A binder for this site on an archaeal ATPase has to handle charge and hydrophobic surface side by side. The site is mostly helical, with arginine, lysine and glutamate side chains lying close to exposed nonpolar ones, and the loop at the target's N-terminus runs along one edge. The binder is a nanobody.

Target sequence: MCLWVPEVTVVKRDGSREPFIYEKVVVSCLKAGATLEAARRIATKVLARLIAEDRKEVAAKELTRWILGMLREENEEWYRNWVVFDRAVKRRKTEEELKQREERG

Starting nanobody: QVQLVESGGGLVQSGDSLRLSCTASGRISQFSLMGWYRQAPGKRRELVADIFYDGSTDYADSVKGRFTISRDNTKDTVYLQMNSLKPEDTAVYYCNAFNLSARRAYWGKGTQVTVSS

A model of the two together, with the target as the first chain:
Amino acid sequence: MCLWVPEVTVVKRDGSREPFIYEKVVVSCLKAGATLEAARRIATKVLARLIAEDRKEVAAKELTRWILGMLREENEEWYRNWVVFDRAVKRRKTEEELKQREERG
Amino acid sequence: QVQLVESGGGLVQSGDSLRLSCTASGRISQFSLMGWYRQAPGKRRELVADIFYDGSTDYADSVKGRFTISRDNTKDTVYLQMNSLKPEDTAVYYCNAFNLSARRAYWGKGTQVTVSS
């Protein structure tokens, strides 16, 4: 029994929406230092899971959690590379989002 | 056109073990990924375990250390060994196969696992 693969929408922290793109997951893993083979394996598992759980939408945060978990299982250094870079670059954006929520509440 | 047939489900008591099997009507070497999902009444279907064609496995946090996925390409079969079963594991368990090149997913009809306290 086979199913057509529907489009999945990624919802980012700022509320913006974009399509899920398999190749973006591959590139993200490569930037963390993963081999091409591992990057493709992780991207395949992510795509398969979105389809299997009948996800029409998924939060970017949830996708990142899945990818980081798989990176860590394979090589702690790849996980650390991602986390260090993400903390340095995105710390300000996360703080801005929290400030916006606090100002609203 | 591939059919997946699950077997090995049943009614067991808390702490018991079960082994699920999923046999494909075609060669499982064509699939990038095979695995098991489960669905309890009123809940979304969730990943239990999967195995990539290179042998790499992944598990849901709730089953890590208790469940083991494996595959036998010569028998075109994937297994799920479920140890230390809990009532929370009660669900219909579905075999899943994914072919990345075709962008196609295949499902079995499911096998019921019921764990009484």
């Amino acid at each position: 029994m086979c199913l057509w693969v529907p489009e999945v929408t990624v919802v980012k922290r700022d509320g913006s929406r974009e399509p899920f793109i398999y190749e973006k997951v591959v590139v993200s893993c490569l930037k963390a230092g993963a081999t091409l083979e591992a990057a493709r394996r992780i991207a395949t598992k992510v795509l398969a899971r979105l389809i299997a759980e009948d996800r029409k939408e998924v939060a970017a945060k949830e996708l990142t959690r899945w990818i980081l978990g798989m990176l860590r299982e394979e090589n702690e250094e790849w996980y650390r590379n991602w986390v260090v870079f993400d903390r340095a670059v995105k710390r300000r954006k996360t703080e801005e989002e929290l400030k916006q929520r606090e100002e609203r509440g | 056109q591939v059919q997946l047939v699950e077997s090995g489900g049943g009614l067991v008591q808390s702490g018991d073990s079960l082994r699920l099997s999923c046999t494909a009507s075609g060669r499982i070497s064509q699939f990038s990924l095979m695995g098991w999902y489960r669905q309890a009444p009123g809940k979304r279907r969730e990943l239990v375990a999967d195995i990539f064609y290179d042998g790499s496995t992944d598990y849901a946090d709730s089953v890590k250390g208790r469940f083991t996925i494996s595959r036998d390409n010569t028998k075109d079969t994937v297994y799920l060994q479920m140890n230390s079963l809990k009532p929370e594991d009660t669900a219909v368990y579905y075999c899943n196969a994914f072919n990345l090149s075709a962008r196609r997913a295949y499902w079995g009809k499911g096998t019921q696992v019921t764990v009484s306290s």

Residues are numbered sequentially along each chain, not by an antibody scheme. At the start, the binder's CDR2 faces target R41 and K45, its CDR3 covers target Y22, T44, L47, A48 and I51, and its framework meets target R49, A52, E53 and R55. All structures and outcomes here are computed predictions, not laboratory measurements. Each candidate is built on and compared with the best design so far, called the reference.

## Candidate 1: F98R, Y106M

In CDR3, binder F98 lies against target T44, L47, A48 and I51, while Y106 has no lasting contact. With both swaps, the modelled interaction gets weaker, and the starting design remains the reference.

R98 reaches target I51 and hydrogen-bonds to the backbone of A48, but no longer covers T44 or L47. M106 stays out of contact. CDR2 contacts also shift, and binder D50 loses its salt bridge to target K45. A charged side chain is probably a poor substitute for a phenyl ring on this largely nonpolar patch.

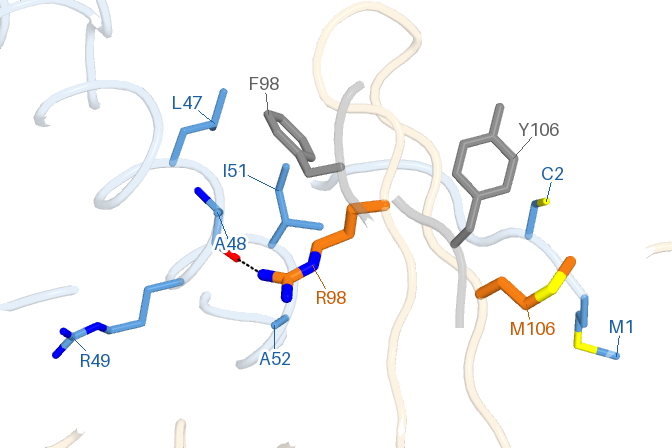
Binder swaps F98R and Y106M, with old side chains in gray, new ones in orange, and target residues including L47, A48 and I51 in blue. In every panel, a dashed line is a polar contact in that particular model; the text follows the consensus of the predictions, so the two can differ.

## Candidate 2: F98L, R103N, Y106D

Binder F98 becomes a smaller hydrophobic residue, R103 gives up an arginine that rests on target L47, and the unengaged Y106 turns acidic. The result is a large predicted loss, and the swaps are dropped.

L98 only grazes the patch that the ring covered. N103 meets target W4, and D106 brushes target M1 and C2. The framework loses its contacts with target R49 and E53, although binder D58 gains a salt bridge to target K45. Leucine may be too small to seat the binder, but the other swaps could share the blame.

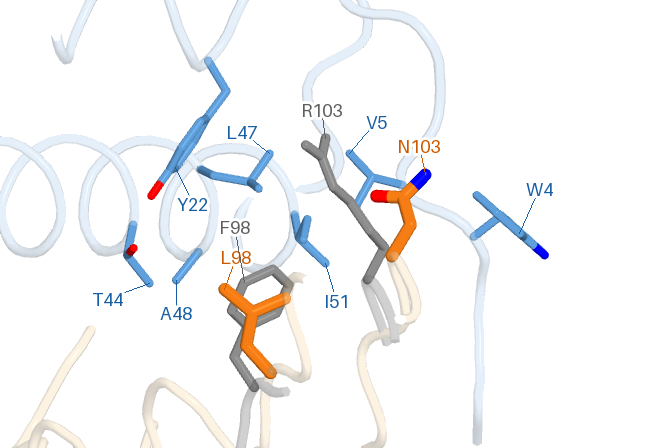
Binder swaps F98L and R103N near target W4, T44, L47, A48 and I51.

## Candidate 3: L100F, R103I

Both swaps are in CDR3, where binder L100 touches target Y22 and T44, and R103 touches target L47. Computed binding goes up, and this candidate becomes the reference.

F100 keeps target Y22 and trades T44 for L47, while I103 settles against W4 and P6 in the target's N-terminal loop. Isoleucine plausibly suits these nonpolar surroundings better than a charged arginine, though the two swaps are not tested separately.

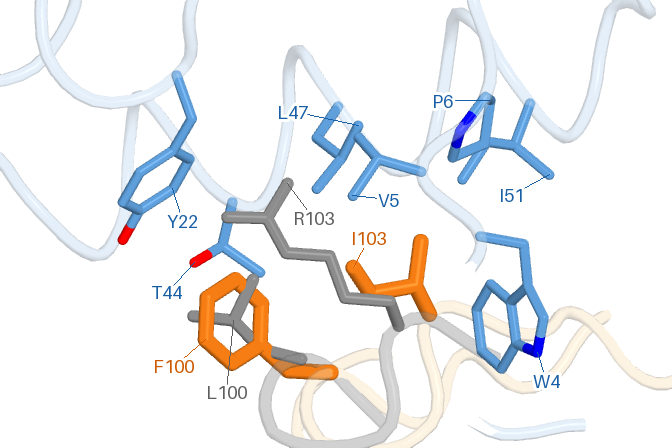
Binder swaps L100F and R103I among target W4, P6, Y22, T44 and L47.

## Candidate 4: L33M, F52W

Binder L33 in CDR1 leans on target K45, and F52 in CDR2 leans on target R41 and T44. The pair of swaps is predicted to weaken binding sharply and is not kept.

M33 leaves target K45 and only skims A48, while W52 lies on target T44 and K45. Framework contacts with target R49, A52 and E53 are lost, and binder D58 pairs with target K45 but nears the like charge of target E73. The bulkier tryptophan may push the binder out of register along the helix.

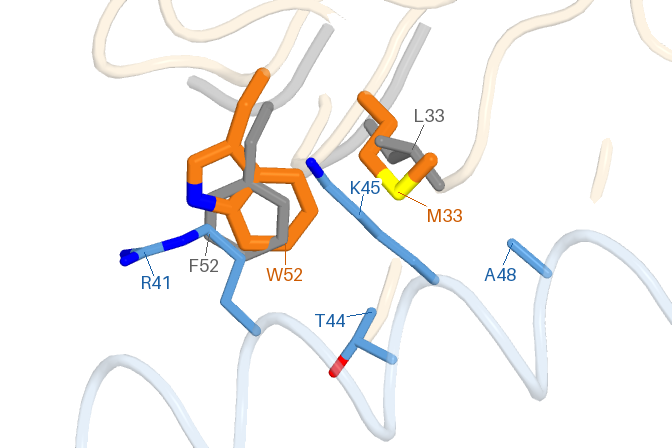
Binder swaps L33M and F52W beside target R41, T44, K45 and A48.

## Candidate 5: D54W, I103F

Binder D54 in CDR2 forms a salt bridge with target R41, despite sitting near the acidic target E37. Binder I103 contacts target W4 and P6. Making both aromatic leaves the modelled interaction much weaker, so the reference stands.

W54 finds no stable partner, and the binder also loses the packing of S56 on target R41 and of D58 on target M70. F103 still meets nonpolar surface at target V5, P6 and L47, which makes the missing salt bridge the likelier cause.

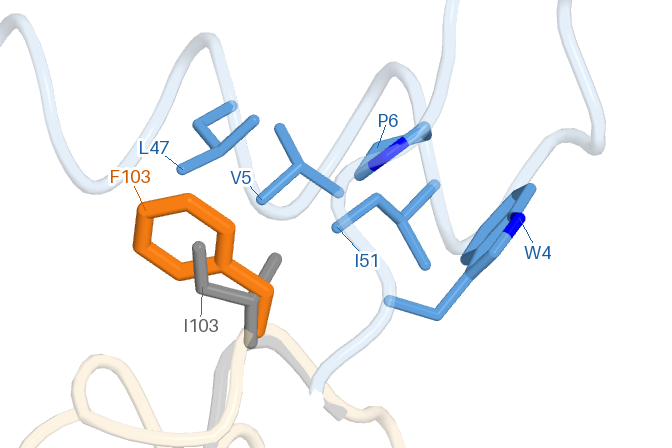
Binder swap I103F with target W4, V5, P6, L47 and I51.

## Candidate 6: L33E, D58R, I103W

These swaps put an acid at binder L33, which touches target K45, reverse the charge of CDR2's D58, which touches target M70, and enlarge I103 beside target W4 and P6. Computed binding falls steeply, and none is retained.

The binder cannot be placed reliably, so there are no new contacts to explain the result. An arginine near the target's basic residues, an acid in a packed position and an oversized ring are all possible causes.

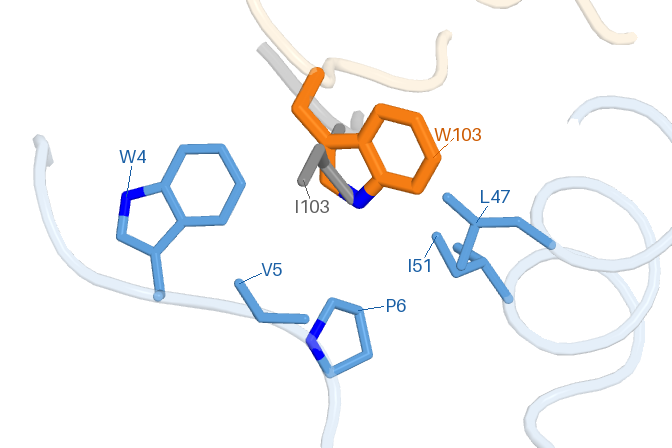
Binder swap I103W, overlaid on the reference's pose, near target W4, V5, P6 and L47.

## Candidate 7: L33D, F100Y, I103V

Binder L33, next to target K45, becomes aspartate. F100, on target Y22 and L47, gains a hydroxyl, and I103, on target W4 and P6, loses a carbon. The predicted loss is large, and the reference is unchanged.

Again no dependable pose emerges. L33D is the most drastic of these swaps, and both candidates with an acid there fare badly. One reading is that position 33 needs to pack against the hydrocarbon stem of target K45, whose charge already has a partner in binder D50.

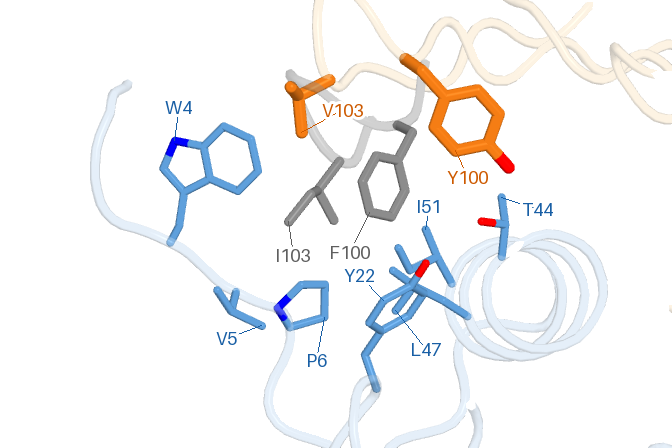
Binder swaps F100Y and I103V, overlaid on the reference's pose, with target W4, P6, Y22 and L47.

## Candidate 8: F52S, S56N

In CDR2, binder F52 covers target R41 and T44, while S56 lies against target R41 and hydrogen-bonds to both R41 and K45. The modelled interaction gets stronger, and both swaps pass into the new reference.

S52 touches only target R41. N56 still rests on R41 and keeps the hydrogen bond to K45. Since no contact is added, the contacts do not explain the gain. A small residue at 52 may leave more room for the target's long basic side chains, which would fit the loss seen with tryptophan.

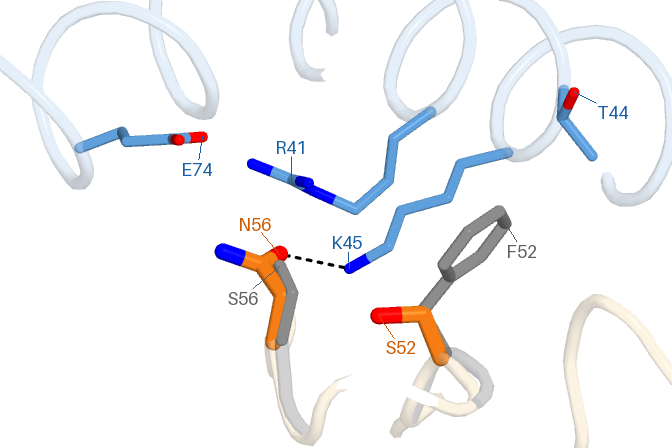
Binder swaps F52S and S56N next to target R41, T44, K45 and E74.

## Candidate 9: N56V, D58S, F100L

Binder N56 contacts target R41 and K45, and D58 rests on target M70. F100, on target Y22 and L47, reverts to leucine. Together the swaps are predicted to strengthen binding, and this candidate takes over as the reference.

V56 lies along target R41 and holds K45 through a backbone hydrogen bond. S58 adds a hydrogen bond to the same lysine, and L100 returns to target Y22 and T44. The gain may come from that new bond or from removing an acid near target E73. The reversion suggests that position 100 does not need a ring.

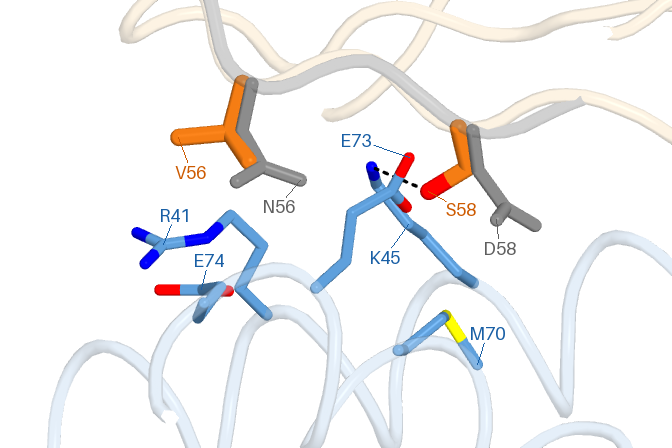
Binder swaps N56V and D58S with target R41, K45, M70, E73 and E74.

## Candidate 10: Y53F, F98Y

Binder Y53, a CDR2 residue with no consistent contact, loses its hydroxyl, and F98, on target T44, L47, A48 and I51, gains one. Computed binding goes down, and the swaps are set aside.

F53 remains unengaged. Y98 keeps most of the patch but loses target L47, and added contacts of binder V56 with target E74 and binder I103 with target W4 do not compensate. The patch probably accommodates even one extra polar group poorly.

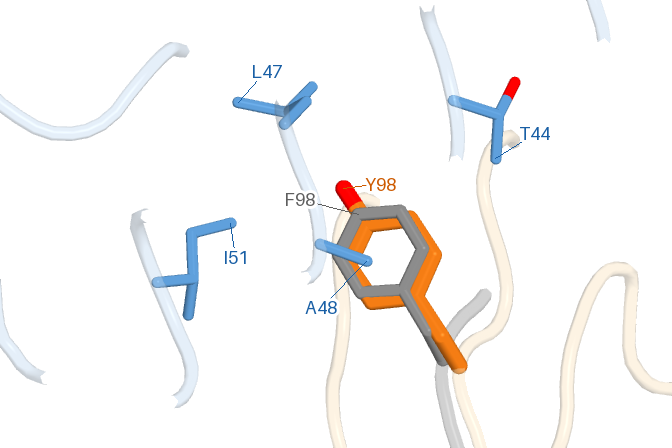
Binder swap F98Y against target T44, L47, A48 and I51.

## Candidate 11: T57I, R104A

Binder T57 in CDR2 lightly brushes target K45 and E73, and R104 in CDR3 does the same to target M1, C2 and L3. Predicted binding is about the same, so the reference stays.

I57 and A104 remain marginal, near target K45 and L3 respectively. Binder D54 and V56 pick up packing on target R41 and E74 without evident benefit. Neither swapped side chain seems to carry much of the interface.

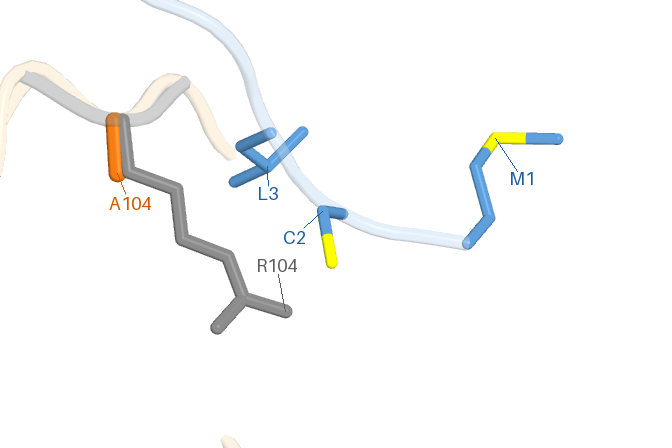
Binder swap R104A beside target M1, C2 and L3.

## Candidate 12: V56G, R104K

Binder V56 loses the side chain that lies on target R41, and R104, at the fringe of the target's N-terminus, becomes lysine. This brings a predicted loss, and neither swap is carried forward.

G56 preserves the backbone hydrogen bond to target K45 but has nothing to lay against R41, and K104 makes no steady contact. Because position 104 appears to tolerate alanine, the lost packing and added flexibility of glycine are the more likely explanation.

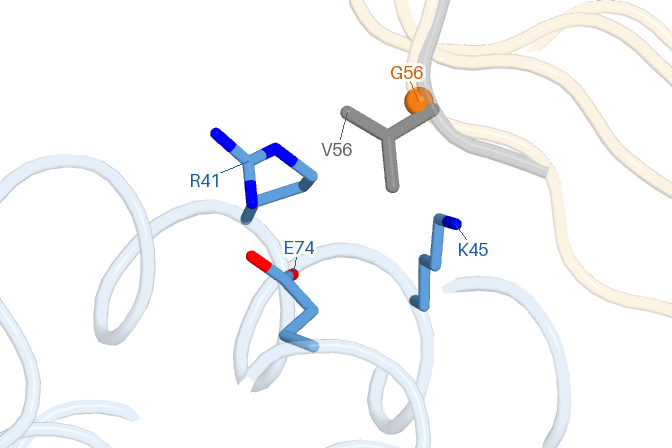
Binder swap V56G near target R41, K45 and E74.

## Candidate 13: F98D, L100Q

Binder F98 and L100, which between them cover target Y22, T44, L47, A48 and I51, both turn polar. The modelled interaction becomes far weaker, and the candidate is discarded.

The pose is too uncertain to yield contacts. On general grounds, aspartate and glutamine would pay to shed their water here and find few polar partners in return.

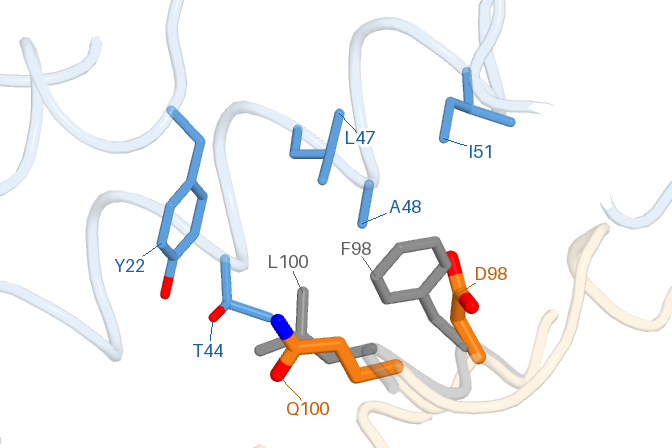
Binder swaps F98D and L100Q, overlaid on the reference's pose, with target Y22, T44, L47, A48 and I51.

## Candidate 14: S58A, F98N

Binder S58, hydrogen-bonded to target K45, loses its hydroxyl, and F98 exchanges its ring on the nonpolar patch for a small amide. The combination is predicted to weaken binding, and the reference holds.

A58 touches target M70 instead of K45, and N98 scarcely reaches target A48. The extra contacts with target E74 and W4 seen in candidate 10 reappear. Uncovering the patch is probably the main cost, though the lost hydrogen bond may contribute.

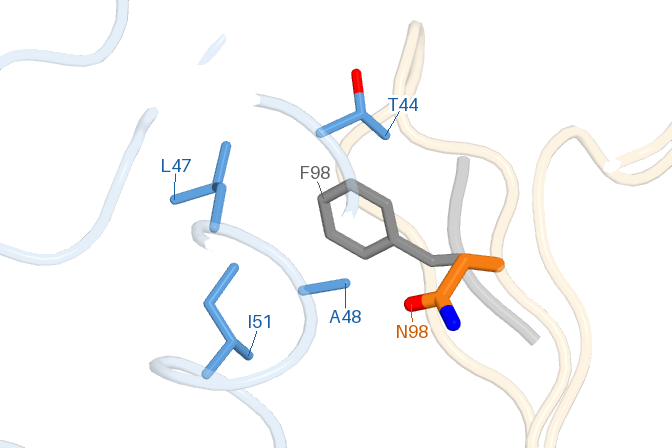
Binder swap F98N facing target T44, L47, A48 and I51.

## Candidate 15: S58D, R104K, A105V

Binder S58, partner to target K45, goes back to aspartate. In CDR3, R104 only skims target M1, C2 and L3, and A105 skims target M1 and I51. Computed binding drops, and the swaps are not adopted.

D58 rests on target M70 without the hydrogen bond to K45. K104 is out of contact, V105 gains target I51, and binder L100 loses target T44. The result agrees with candidate 9 in disfavoring an acid at 58, although neither isolates that swap.

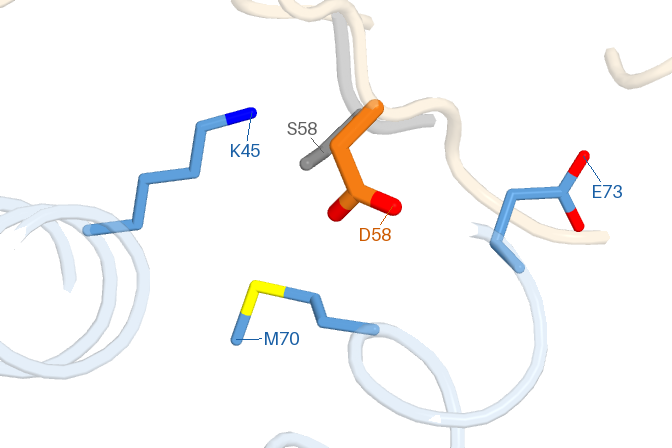
Binder swap S58D with target K45, M70 and E73.

## Candidate 16: T57N, S58N

Asparagine replaces both binder T57, in glancing contact with target K45 and E73, and S58, which hydrogen-bonds to target K45. The modelled interaction is essentially unchanged, and the reference is kept.

N57 stays peripheral, while N58 packs against target K45 and M70. That packing may make up for the hydrogen bond, suggesting that a neutral polar residue in contact with the lysine is enough.

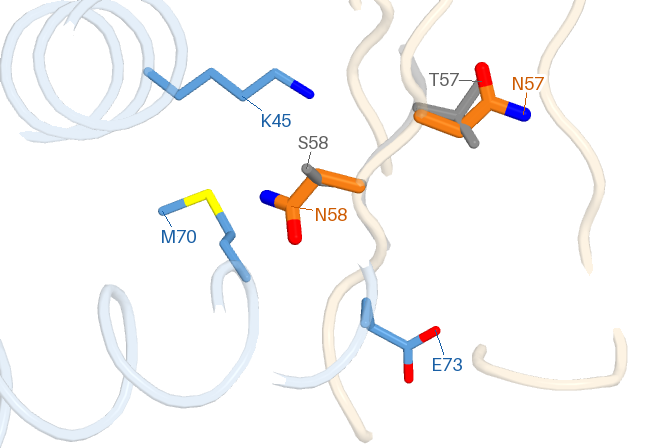
Binder swaps T57N and S58N beside target K45, M70 and E73.

## What the predictions favor

The best design is candidate 9, a large predicted gain over the start with a confidently modelled interface. It carries F52S, S56V, D58S and R103I.

Final nanobody: QVQLVESGGGLVQSGDSLRLSCTASGRISQFSLMGWYRQAPGKRRELVADISYDGVTSYADSVKGRFTISRDNTKDTVYLQMNSLKPEDTAVYYCNAFNLSAIRAYWGKGTQVTVSS

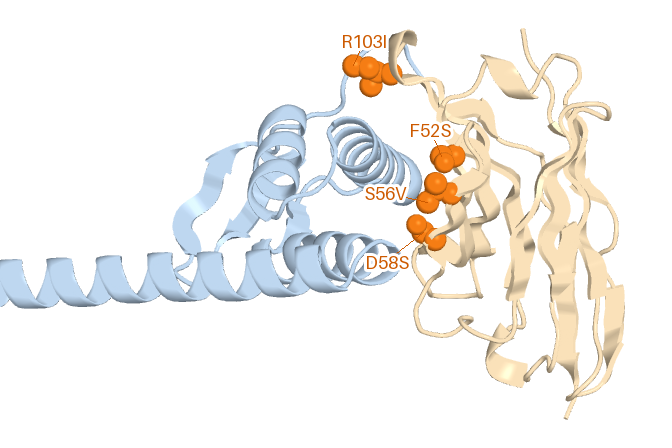
The whole final complex, with the target in pale blue, the binder in pale orange and the side chains that differ from the start as orange spheres.

Every candidate combines swaps, so preferences at single positions are inferences. In CDR3, the predictions favor hydrophobic side chains: phenylalanine at 98 over target T44, L47, A48 and I51, leucine or phenylalanine at 100 against target Y22, and isoleucine at 103 against the target's N-terminal loop, where it touches V5 in the final model. Every candidate that replaces F98 loses predicted binding.

Around target R41 and K45, they favor keeping binder L33 and the salt bridges from D50 and D54, with a small residue at 52, a side chain such as valine at 56 to lie along the arginine, and serine or asparagine at 58. Binder framework residues Y37, R45, L47 and W107 hold the target's R49, A52 and E53, and losing part of that grip accompanies large predicted losses. Binder positions 57 and 104 look more permissive, although both candidates with K104 do worse.

The changes to avoid are polar or smaller residues at binder position 98, acids at 33, charge at 58, and tryptophan at 52 or 54.